Substitutions in a minibinder against a Myroides DUF1877 protein

The target was a DUF1877 domain-containing protein from Myroides.

Target sequence: MGMISNLLRVSQEELTSYVQDSSLFEDRIYQDYDENNIDTALVDIDKSWETIAFLFGNGEDDYLESPLAKAIFGSHTLDESQDIGYGPARFVTTEQVKEINELLSQLSNEELRKRFSPEKLEQEEIYPSFWSEADEDEIWEYLSDNINTIREIYSTAAKNDEAVITFIN

Starting binder sequence: QPPTALEILLEYLRRHRPGEADQLEALIEEKGVSEEEVERYVEKRKRLSNRIIGMLFIEWLQDKQ

Predicted complex (target, then binder):
Amino acid sequence: MGMISNLLRVSQEELTSYVQDSSLFEDRIYQDYDENNIDTALVDIDKSWETIAFLFGNGEDDYLESPLAKAIFGSHTLDESQDIGYGPARFVTTEQVKEINELLSQLSNEELRKRFSPEKLEQEEIYPSFWSEADEDEIWEYLSDNINTIREIYSTAAKNDEAVITFIN
Amino acid sequence: QPPTALEILLEYLRRHRPGEADQLEALIEEKGVSEEEVERYVEKRKRLSNRIIGMLFIEWLQDKQ
Repeated sequence: MGMISNLLRVSQEELTSYVQDSSLFEDRIYQDYDENNIDTALVDIDKSWETIAFLFGNGEDDYLESPLAKAIFGSHTLDESQDIGYGPARFVTTEQVKEINELLSQLSNEELRKRFSPEKLEQEEIYPSFWSEADEDEIWEYLSDNINTIREIYSTAAKNDEAVITFIN
Repeated sequence: QPPTALEILLEYLRRHRPGEADQLEALIEEKGVSEEEVERYVEKRKRLSNRIIGMLFIEWLQDKQ
């Protein structure tokens, strides 16, 4: 059983409608897809969300308060009464998306790899606990793939003047 | 006197997910973790939603040995 973090690019018009009626957001994320109808706006980073936030916050005790934490967890709540698995969806505005994209462009995978320490992740009890199940290079490849997914969705959203909705299910 | 992060979490879970609240309290007692260790775990994560903290906390305690 795991907690999967998802990110959805949305136009300002879509965001406005979801804030006004969160059932429309549920319809959007639970719609049926067939093999020929791929949703390019909705991606996930699997279970890597706390680990990546820890790297973005340079392994500090206040990593969830760091500037890039909102890239994963948002800064506004869509509907406080909604529960789509592990609480309500959150979001970052179109202006915040551009700020996040700029910060991400200044933080290379090379630098993030220097911050990566399986020993420290275990000491700080950072989710998930699979550190004992895979070697360091396999863990880094998994993390870097998900970091790149984050980079791509924020770069695309910034170009499109879109917001990003985040949720865990 | 303001409530601690753990008290806030337990109140949320008792109201919304009482089975998980019972499970969490039982795990804290069974594993014998100190109140200080538990409070530090929850406090570090207080920026996350209580639903997420509850599940992380249960998984953490279940894996503890």

All structures and binding outcomes here were computational predictions, and none was measured.

For the Y41D/E59Q variant, binding was predicted to be worse than for the starting design. Binder Y41 had rested against target E125, while binder E59 had only grazed target M1, M3 and Y127. The variant could not be placed reliably on the target. An aspartate near target E125 may have been repelled, but neither substitution was tested alone.

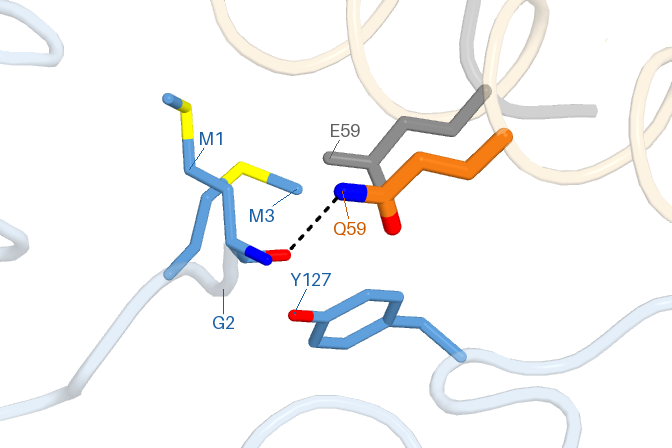
E59Q is shown with target M1, M3 and Y127, with the old side chain gray, the new one orange and target residues blue. Only one of the repeated predictions is pictured each time, with dashes for its possible hydrogen bonds; some don't hold up in repeat predictions, and the text doesn't count them.

When Y41R/R45Y/M55V was introduced, the computed verdict was little change, so the starting design remained the running best. Binder R41 formed a salt bridge with target E125. At binder position 45, a salt bridge to target E50 gave way to a hydrogen bond and packing, while V55 kept the contacts with target M3 and Y86. Binder K44 lost its hold on target E124, so gains and losses may have cancelled.

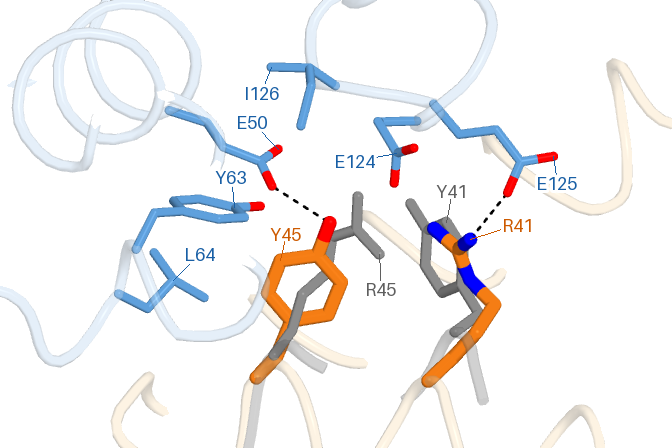
R45Y and Y41R are shown with target E50, L64 and E125.

With L56F, the target was expected to be held far more weakly. Binder L56, on helix 4, had nestled among target M3, W49 and Y127, and the variant had no dependable binding position. The likely explanation was that this hydrophobic site had room for leucine but not for a larger, rigid ring.

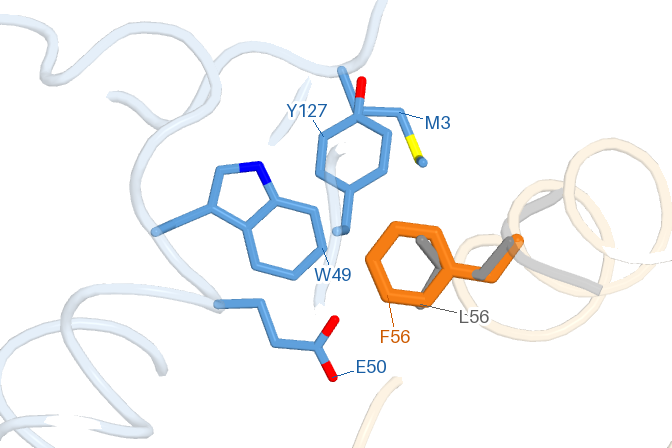
L56F is shown with target M3, W49 and Y127.

Predicted affinity after W60R stood about level with that of the running best, and the substitution was set aside. Binder W60 had hydrogen-bonded to target E125 and packed against it. Arginine kept the packing and formed salt bridges with target E122 and E125. Such pairs may barely have repaid the cost of stripping water from the charges.

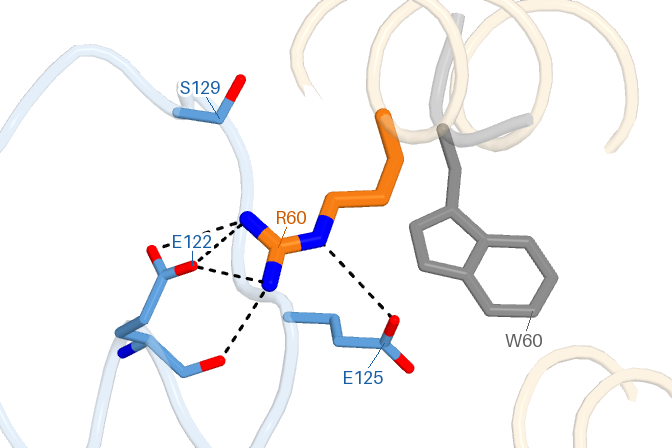
W60R is shown with target E122, E125 and S129.

Carrying R47N/E59R, the modelled complex appeared less stable than the running best. The variant removed binder R47, which had paired with target E65, and reversed the charge at binder position 59, near target M1, M3 and Y127. Its placement was too uncertain to show which change did the harm.

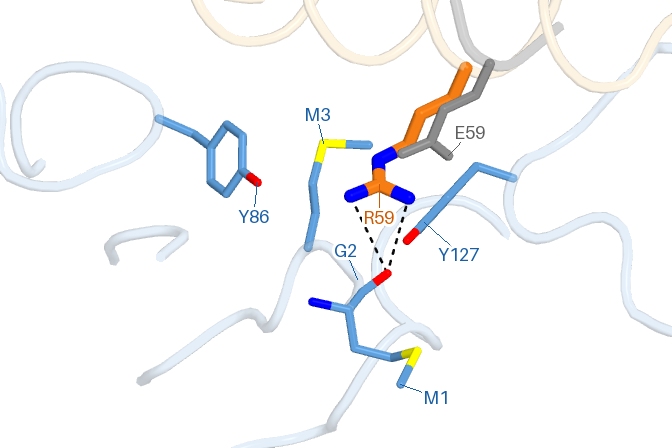
E59R is shown with target M1, M3 and Y127.

Under R51E, the predicted interface became stronger, and this variant became the running best. Like the arginine, binder E51 lay against target Y86, and it also reached G87. Binder R17 and S49 gained hydrogen bonds to the target backbone at G85 and Y86, respectively. A closer fit along this loop may have outweighed repulsion between the new glutamate and target D83.

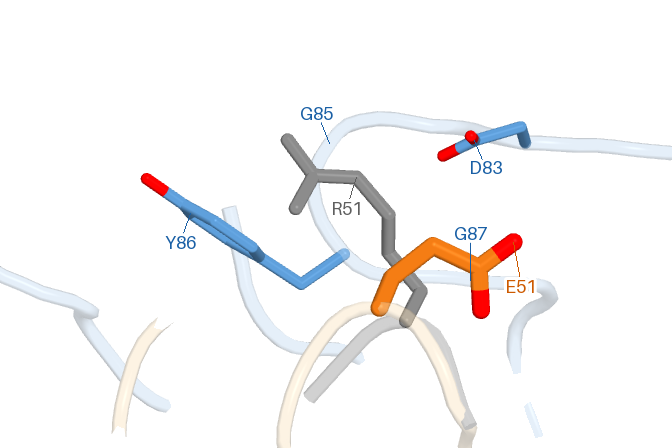
R51E is shown with target D83, G85, Y86 and G87.

For the R17Q/I52L variant, computed binding was much the same, and neither substitution was retained. Binder L52 kept the isoleucine's contacts with target W49, Y86 and I168 and added M3. Binder Q17, however, gave up the arginine's salt bridge to target D83 and its hydrogen bond to target G85, possibly offsetting the extra packing.

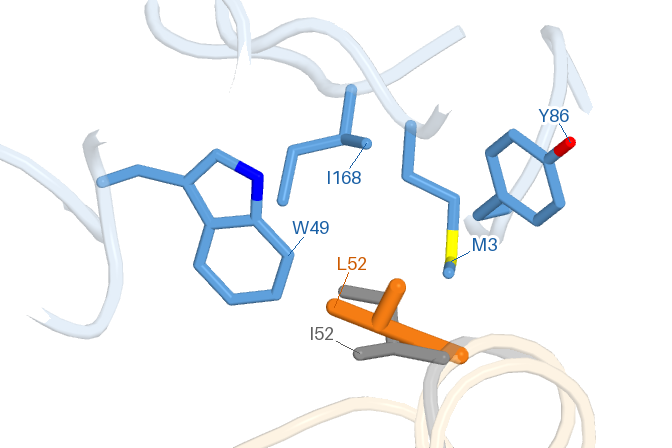
I52L is shown with target M3, W49, Y86 and I168.

When E51F/M55V/E59I was introduced, the predicted verdict was impaired binding. Binder E51 and M55 had both leaned on target Y86, and no trustworthy arrangement emerged for their replacements. M55V had been tolerated in an earlier combination, which cast some suspicion on the ring at binder position 51 or the loss of the acid at 59.

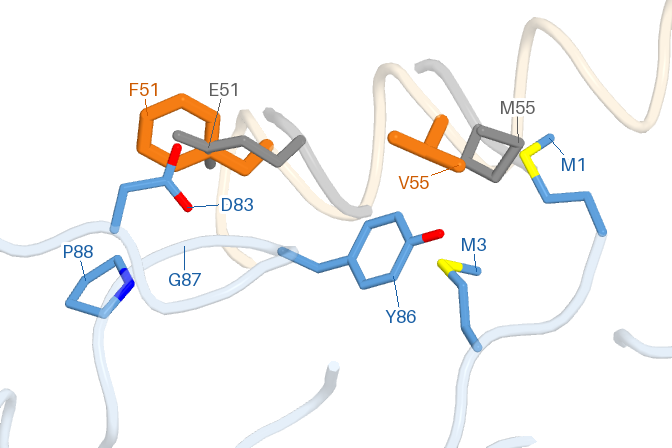
E51F and M55V are shown with target M3, D83 and Y86.

With E11A/R47G/E51L, the target was expected to be held about as tightly, leaving the running best unchanged. Binder position 11 had no lasting contact before or after. Binder G47 gave up the contacts with target L64 and E65, while binder L51 still touched target Y86. Apparently neither the salt bridge from position 47 nor an acid at 51 was essential.

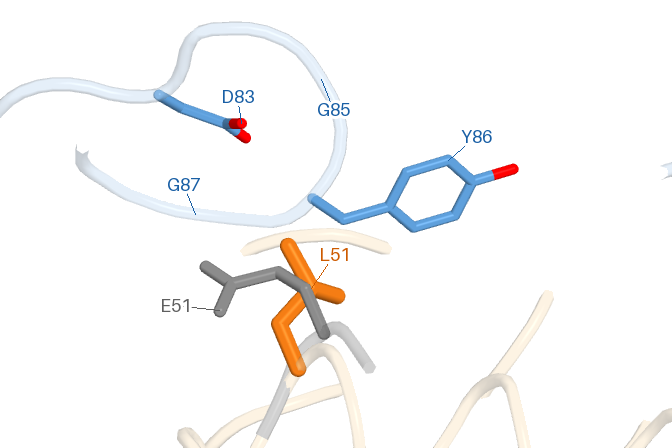
E51L is shown with target D83, Y86 and G87.

Predicted affinity after N50P/I52L stood above that of the running best, and both substitutions were carried forward. Binder L52 again added target M3 to its neighbors, and binder R45 gained packing against target L64. Binder position 50 had no persistent contact in either form, but it began helix 4, and proline often suits the start of a helix. A stiffer backbone, better packing or both could have helped.

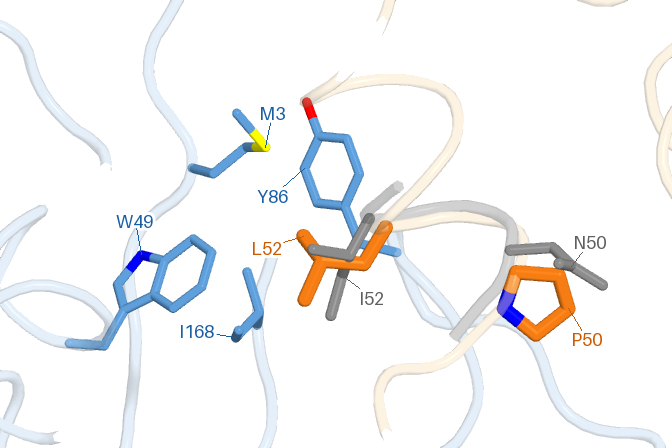
I52L and N50P are shown with target M3, W49, Y86 and I168.

Carrying E37W/L48K, the modelled complex appeared far less stable than the running best. Binder E37 had sat near the like charge of target E125, and binder L48 had lain against target L64 and F73. The variant could not be positioned with confidence. Putting a charged lysine on that hydrophobic patch was a plausible cause, though the bulky tryptophan could not be excluded.

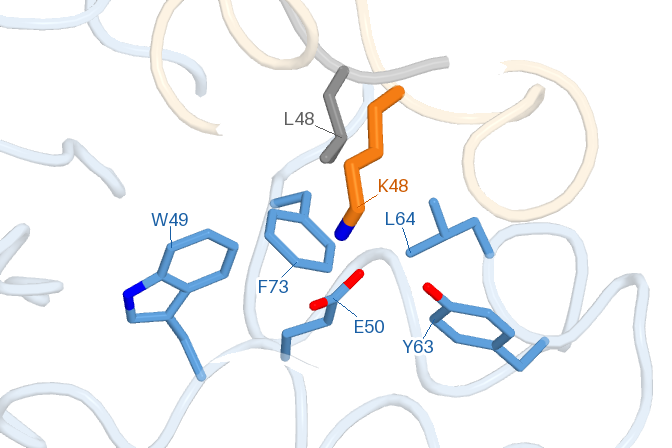
L48K, laid onto the earlier design's pose, is shown with target W49, L64 and F73.

Under K44R/R45L, the computed interface became weaker. Binder R45 had made a salt bridge with target E50 and a hydrogen bond to the backbone of target E125, whereas leucine hardly reached the surface. Binder R44 took over the pairing with target E50 but lacked the lysine's salt bridge to target E124. One basic residue seemed unable to do the work of both in this acidic region.

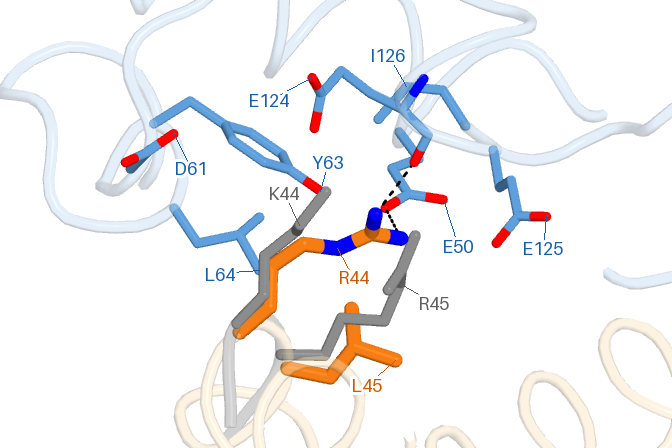
K44R and R45L are shown with target E50, Y63, E124 and E125.

For the R47Q/M55Y/W60H variant, binding was predicted to differ little, so the running best stood. Binder Q47 replaced the salt bridge to target E65 with a hydrogen bond. Binder Y55 kept contact with target Y86 but not M3, and binder H60 stayed against target E125 and hydrogen-bonded to it. Each position retained a partner, which may explain the tolerance.

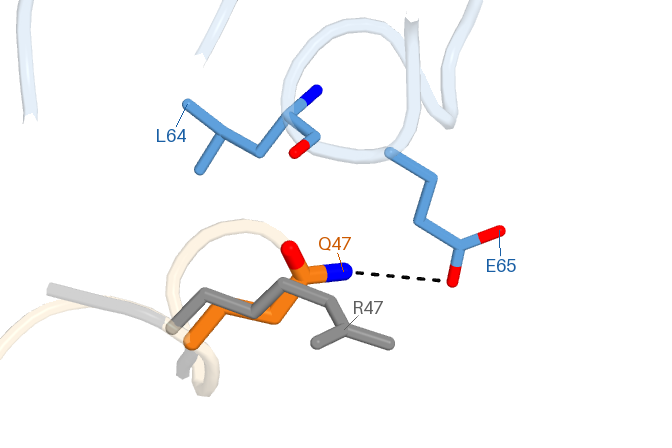
R47Q is shown with target L64 and E65.

When S49N was introduced, the computed verdict was improved binding, and the substitution joined the running best. Binder S49, in the loop before helix 4, had hydrogen-bonded to the backbone of target Y86. Asparagine merely brushed target Y86, G87 and P88, and binder R17 lost its salt bridge to target D83. The contacts did not explain the gain.

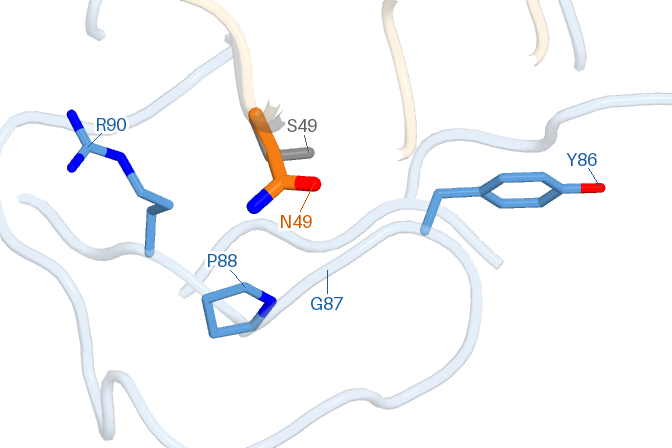
S49N is shown with target Y86, G87 and P88.

With E59D/W60R/D63A, the target was expected to be held more tightly, and all three substitutions were kept. Binder D59 stayed against target Y127 and took over the hydrogen bond to target S129 from binder D63. Binder R60 added salt bridges with target E122 and E125, and binder H16 gained a hydrogen bond to target D83. W60R alone had been neutral in the starting design, so the gain may have depended on the surrounding changes.

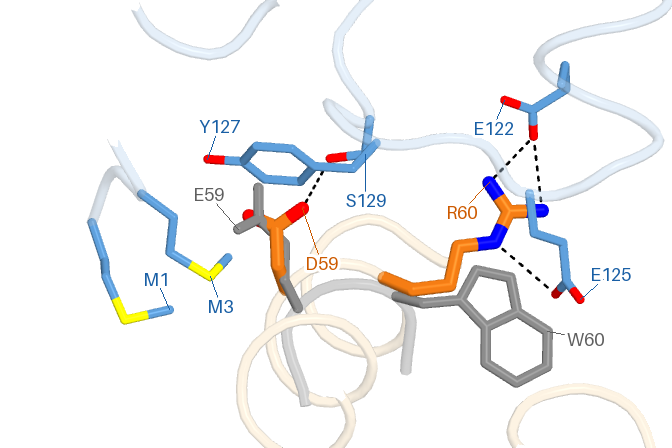
E59D and W60R are shown with target E122, E125, Y127 and S129.

Predicted affinity after R47P stood roughly level with that of the running best, so arginine was retained. Binder P47 still touched target L64 but lost target E65, while binder R45 gained contact with target L64. This again suggested that the salt bridge from position 47 was dispensable.

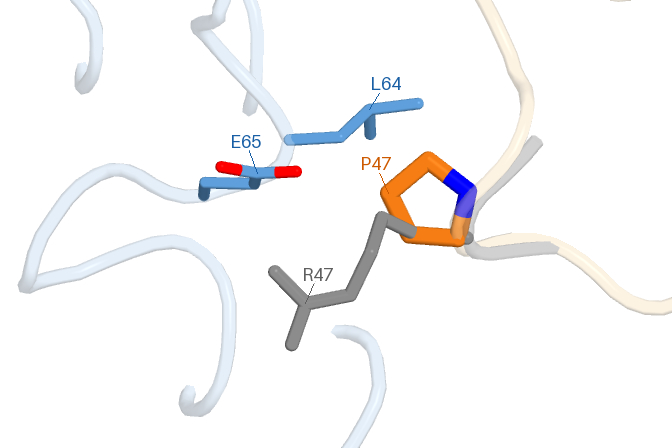
R47P is shown with target L64 and E65.

The best design overall carried S49N/N50P/R51E/I52L/E59D/W60R/D63A. It had a confidently modelled interface and was predicted to bind far better than the starting design.

Final binder sequence: QPPTALEILLEYLRRHRPGEADQLEALIEEKGVSEEEVERYVEKRKRLNPELIGMLFIDRLQAKQ

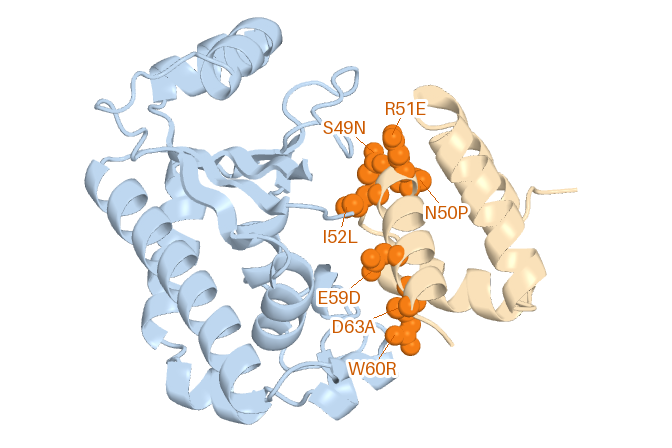
The whole final complex is shown with the target pale blue, the binder pale orange and side chains that differ from the start as orange spheres.

The predictions favored a hydrophobic center built from moderately sized side chains: binder L48 against target L64 and F73, binder L52 against target W49, Y86 and I168, and binder L56 against target M3, W49 and Y127. Around it, they favored basic residues facing the target's acids, with binder K44 paired to target E124, binder R45 to target E50, and binder R60 to target E122 and E125. They also favored binder N49, glutamate over arginine at 51 and, within combinations, P50 and D59. Binder positions 47, 55 and 60 accepted varied side chains.

The clearest thing to avoid was phenylalanine at binder position 56. Lysine at 48, tryptophan at 37, aspartate at 41, leucine at 45 and loss of the acid at 59 also accompanied weaker predicted binding, though each was tested only alongside other substitutions.